Varying a minibinder against a tRNA adenosine deaminase-associated protein

The surface covered by this 82-residue minibinder was a patchwork of loops, short helical stretches and a little strand, with many aspartates among its hydrophobic side chains. It belonged to a tRNA adenosine deaminase-associated protein from Actinomycetota, and two binder helices lay across it. All structures and binding changes here were computational predictions, not laboratory observations.

Target sequence: MMTDIDATDFAVVVYREDDCWEAEVLPVALTRDLHGLIHALRQQPSIGGTIGLVAVGDDFFVAIRVLGDEVMLFLSDVTASVDWPLARQVLEYLDIPVPEDEELDQVLPVGDMSIFVDLGLDEMELGAISGDLDRYPDEMLADIAKRLGFGQAFDRALDTLG

Starting binder: PSERERYERMKRIFRRTIPLMQELMAIKYKFRRELIYAVEAAGISGEEARAYKRREQYKVNAILKAELDEFVEKVTEEELRQ

Each step was compared with the parent sequence, meaning the best design up to that point.

The first step, R32A, removed an arginine on the binder's first helix that formed salt bridges with target Asp58 and Asp59. The variant was a poorer predicted binder. Its placement on the target was uncertain, but losing a positive charge beside two carboxylates was a likely cause.

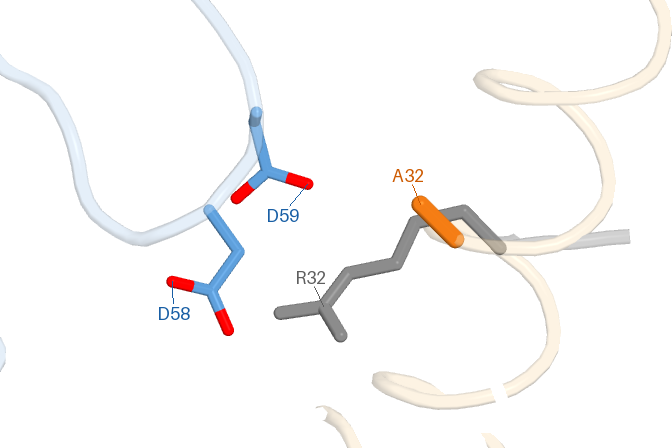
R32A beside target Asp58 and Asp59, with the old side chain in gray, the new one in orange and target residues in blue. Dashes in these pictures mark polar contacts in a single prediction; the description keeps to bonds found in a majority of the models.

Q22E, on the same helix, changed a glutamine resting against target Leu108. It underperformed in silico. No reliable arrangement of the complex emerged, though an added negative charge plausibly suited this acidic surface poorly.

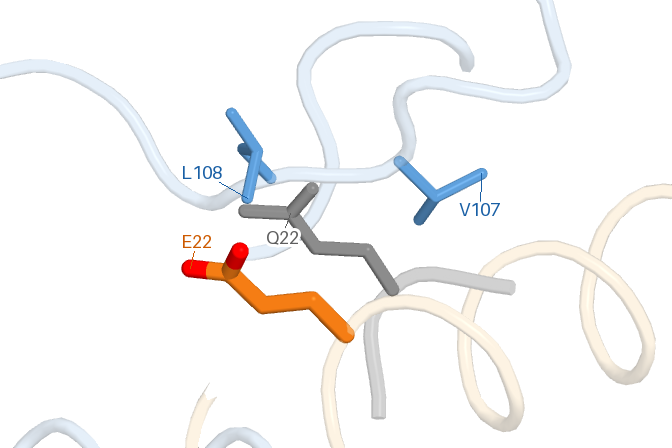
Q22E near target Val107 and Leu108.

On the second helix, K65H replaced a lysine that paired with target Asp132 and lay against Asp134. This design was predicted to bind far more weakly. The bound geometry was again unclear; histidine, shorter and mostly neutral, probably could not supply the same attraction.

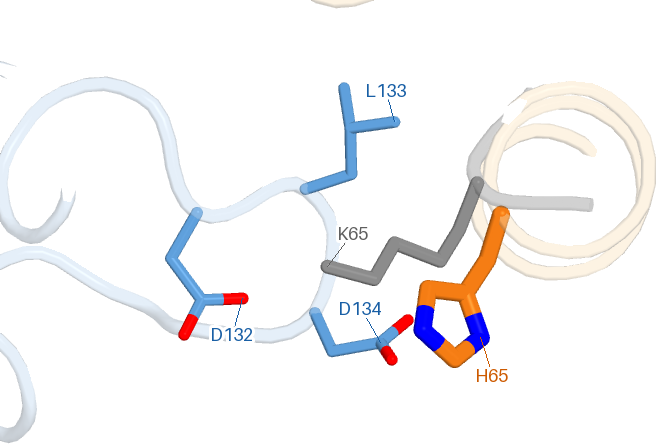
K65H with target Asp132, Leu133 and Asp134.

I36R exchanged a first-helix isoleucine that touched target Met2. The mutation was predicted to improve binding greatly, and it entered the parent sequence. The arginine kept the Met2 contact, added packing against target Asp83 and Trp84, and formed salt bridges to Asp59 and Asp83. Binder Tyr37 gained a hydrogen bond to Asp83, while binder Arg33 and Lys65 lost salt bridges. Arginine apparently offered both a long stem for packing and a charged tip for the aspartates.

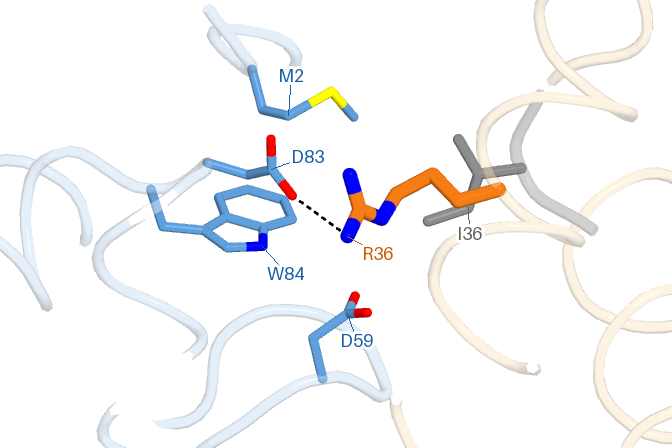
I36R among target Met2, Asp59, Asp83 and Trp84.

K11L altered a lysine early in the first helix that leaned on target Met124. By the score, it was far inferior. Leucine only grazed the methionine, so lost reach and lost positive charge may both have mattered, although the contacts hardly explained so large a drop.

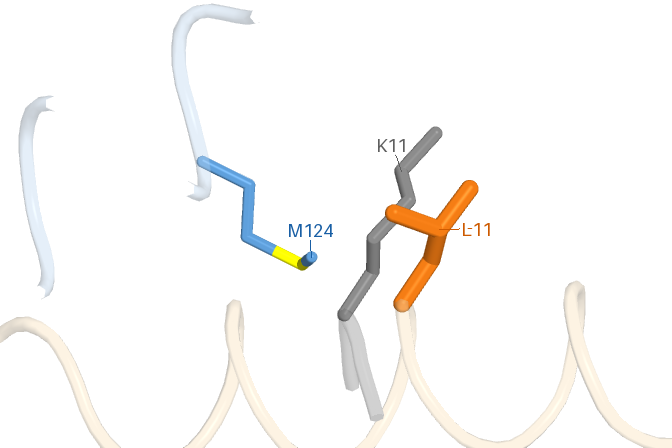
K11L next to target Met124.

I18Y replaced a first-helix isoleucine with no consistent target contact. The result was a better predicted binder and became the parent sequence. Tyrosine just brushed target Pro109, and binder Phe14 gained contact with target Gly127. The larger ring may have helped seat this part of the helix.

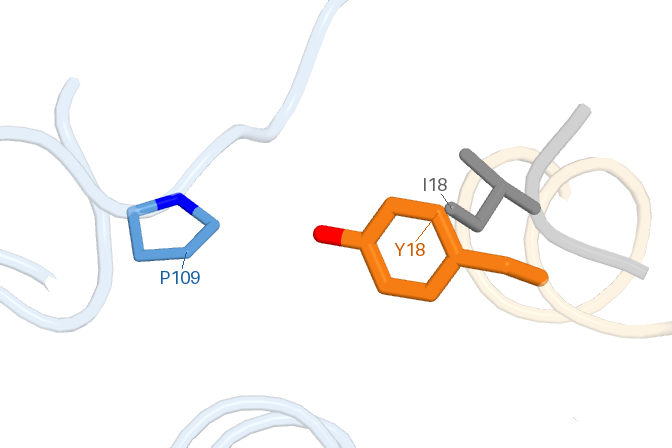
I18Y near target Pro109.

Y29H+Y58D changed two tyrosines: binder Tyr29 lay against target Asp77 and Val107, while Tyr58, on the second helix, skimmed target Tyr136. The pair outperformed the parent sequence in silico, and both were carried forward. His29 kept both neighbors and added a hydrogen bond to Asp77, and the binder's new Asp58 hydrogen-bonded to Tyr136. Binder Arg33 lost contact with target Leu104. Either new bond could have helped, but neither mutation was tested alone.

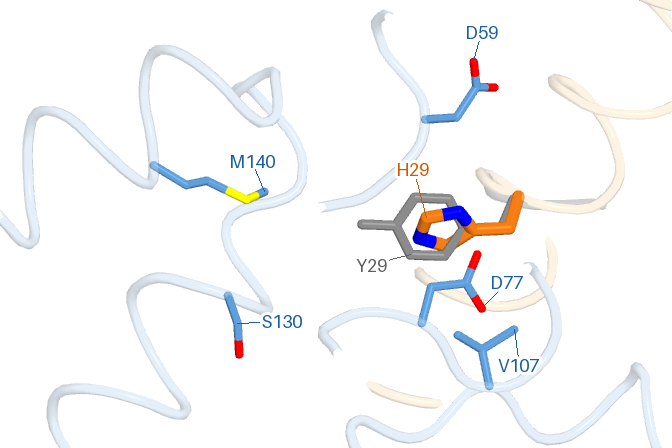
Y29H with target Asp59, Asp77, Val107, Ser130 and Met140.

F14L shrank a first-helix phenylalanine that covered target Met124, Gly127 and Ala128. It was predicted to impair binding. Leucine reached only Met124, and the contacts of binder Arg32 with target Asp58 and binder Lys65 with target Leu133 also disappeared. A broad ring probably fitted better over the shallow patch left by glycine and alanine.

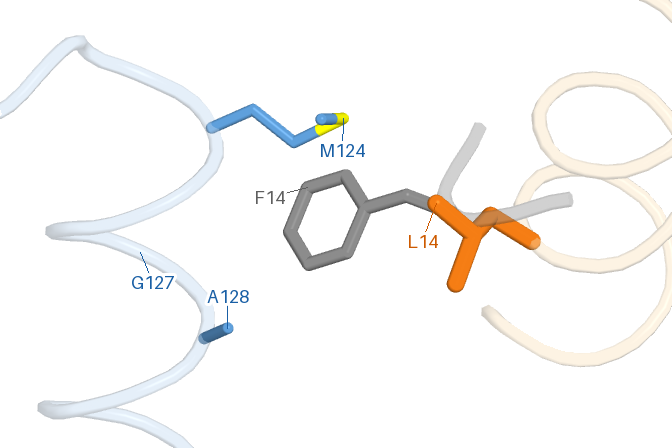
F14L against target Met124, Gly127 and Ala128.

R33N swapped out a first-helix arginine that hydrogen-bonded to target Thr79. The variant was inferior by the score. Asparagine found no lasting partner, binder Arg32 lost its bridge to target Asp58, and binder Tyr37 no longer packed against target Asp83. A short, neutral side chain seemed unable to span the gap.

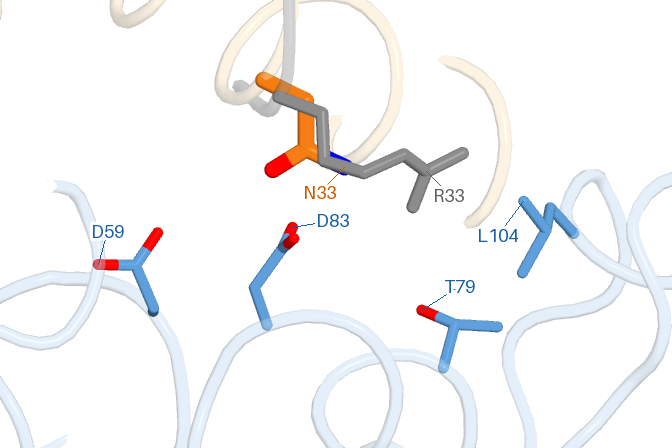
R33N with target Asp59, Thr79, Asp83 and Leu104.

R32K returned to the arginine bridging target Asp58 and Asp59. This version was predicted to bind more weakly. Lysine rested on Asp59 and hydrogen-bonded to its backbone, but made its salt bridge with target Asp77 instead. Together with R32A, this suggested that the site favored arginine's forked tip, which can engage both aspartates, over charge alone.

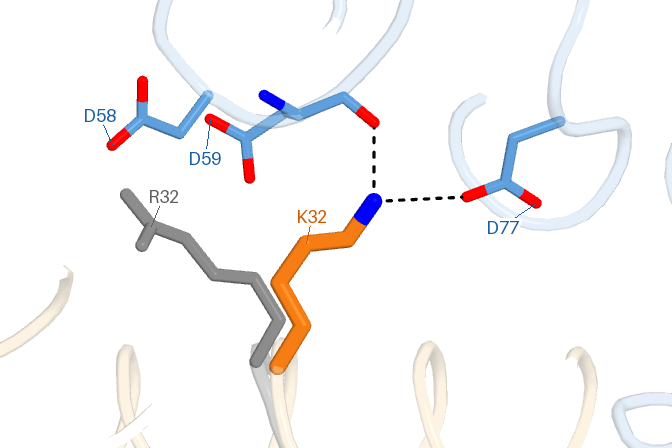
R32K among target Asp58, Asp59 and Asp77.

L64K changed a second-helix leucine in glancing contact with target Leu133. Predicted binding was essentially unchanged, and the parent sequence stayed. Lysine settled against Leu133 and binder Arg32 gained a hydrogen bond to the backbone of target Gly57, apparently with little net benefit.

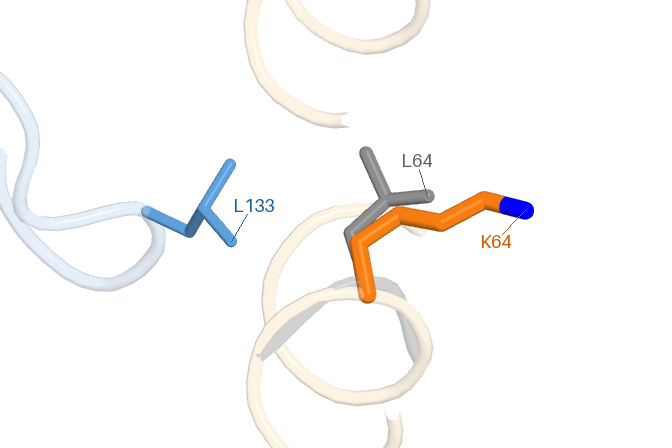
L64K beside target Leu133.

L24M replaced a first-helix leucine that also touched target Leu133. The score hardly moved, so leucine was retained. Methionine made the same contact, suggesting that either hydrophobic side chain could serve.

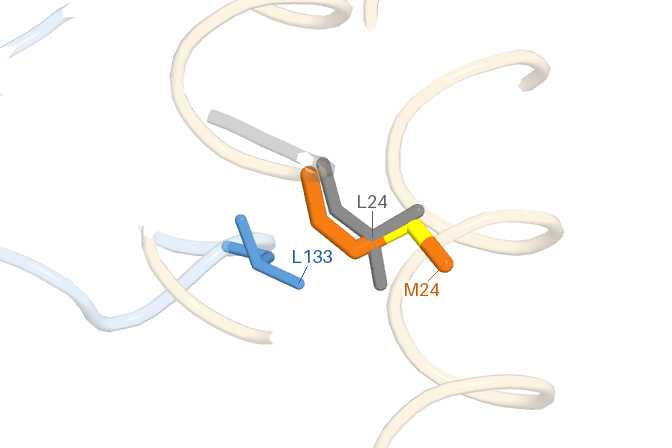
L24M beside target Leu133.

K28N+Y37N altered two first-helix residues. Lys28 lay against target Leu133 and hydrogen-bonded to the backbone of Asp132, Leu133 and Arg135; Tyr37 touched target Met2 and Asp83, hydrogen-bonding to the latter. The double mutant was a much poorer predicted binder. Asn28 kept only the Leu133 packing, Asn37 had no stable contact, and binder Tyr7 and Arg32 each lost an interaction. Both asparagines were probably too short, though their effects could not be separated.

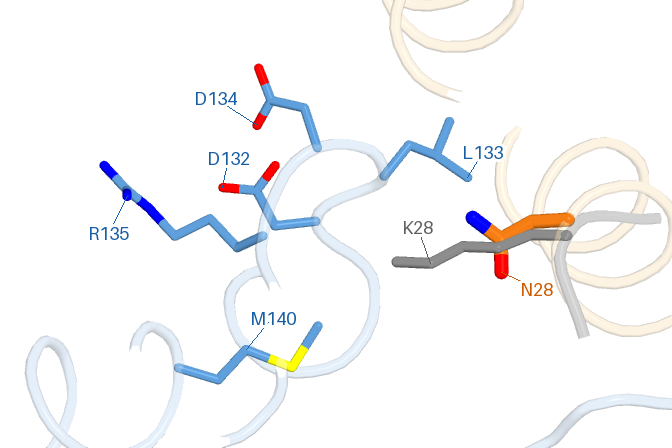
K28N with target Asp132, Leu133, Asp134, Arg135 and Met140.

K28F+R50K changed the same loop-binding lysine along with second-helix Arg50, which rested on target Thr8. It underperformed by a wide margin in silico. Phe28 touched Leu133 but made no backbone hydrogen bonds, and Lys50 scarcely reached target Asp6 and Thr8. Among other shifts, binder Arg32 traded target Asp58 for Asp77, and binder Arg54 lost its bridge to target Asp138. Both variants lacking Lys28 hinted that its amino group mattered, but neither isolated it.

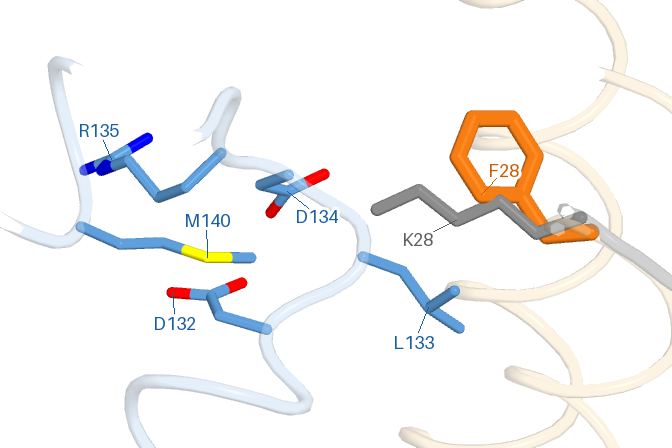
K28F with target Asp132, Leu133, Asp134, Arg135 and Met140.

R54K replaced a second-helix arginine that packed against target Asp58 and Tyr136, bridged to Asp58 and Asp138, and hydrogen-bonded through its backbone to Tyr136. The variant was about level by the score and was not kept. Only the backbone hydrogen bond survived, so the contacts did not explain the tolerance.

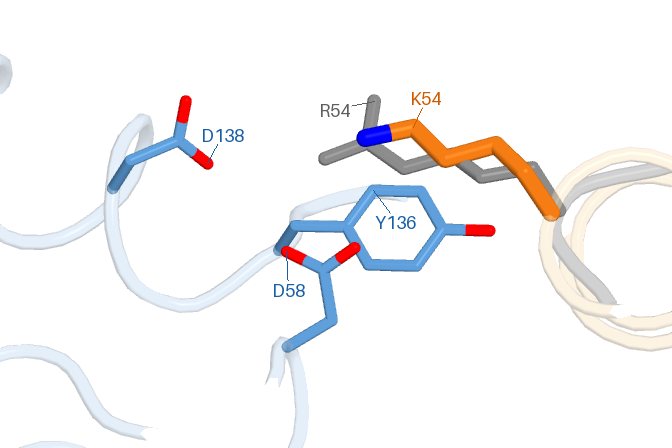
R54K near target Asp58, Tyr136 and Asp138.

Q57L+L68V changed second-helix residues lying against target Tyr136 and Leu133, respectively. Together they were predicted to impair binding. Both replacements kept those partners, but binder Lys28 lost its Leu133 packing and its bonds to the backbone of target Asp132 and Arg135, while binder Arg32 gained contacts with target Asp59 and Asp77. Either mutation may have subtly shifted the binder against the loop.

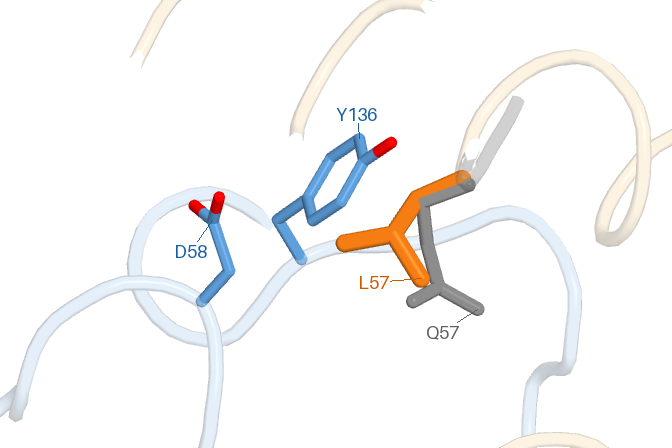
Q57L near target Asp58 and Tyr136.

The best design overall carried I18Y+Y29H+I36R+Y58D. It was predicted to bind far more tightly than the start, with a confidently modelled interface.

Final binder: PSERERYERMKRIFRRTYPLMQELMAIKHKFRRELRYAVEAAGISGEEARAYKRREQDKVNAILKAELDEFVEKVTEEELRQ

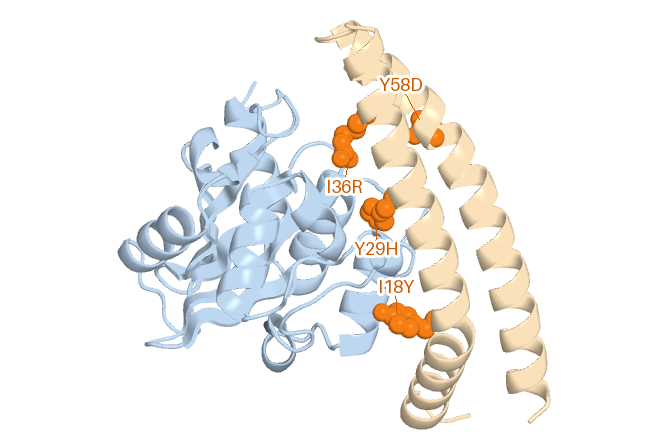
The final complex, with the target in pale blue, the binder in pale orange and the side chains that differ from the start as orange spheres.

For this target, the predictions favored long, positively charged side chains along the binder's first helix: Arg32 and Arg36 facing target Asp58, Asp59 and Asp83, Arg33 reaching target Thr79, Lys11 beside target Met124, and probably Lys28 holding the backbone of the target's Leu133 loop. On the second helix, Lys65 was preferred over histidine beside that loop. Aromatic rings were favored at binder positions 14 and 18, as was the hydrogen-bonding combination of binder His29 and Asp58.

Binder positions 24, 54 and 64 tolerated the substitutions tried. The predictions argued against shortening or neutralizing the favored basic residues, shrinking Phe14, placing an acid at position 22, or combining Q57L with L68V.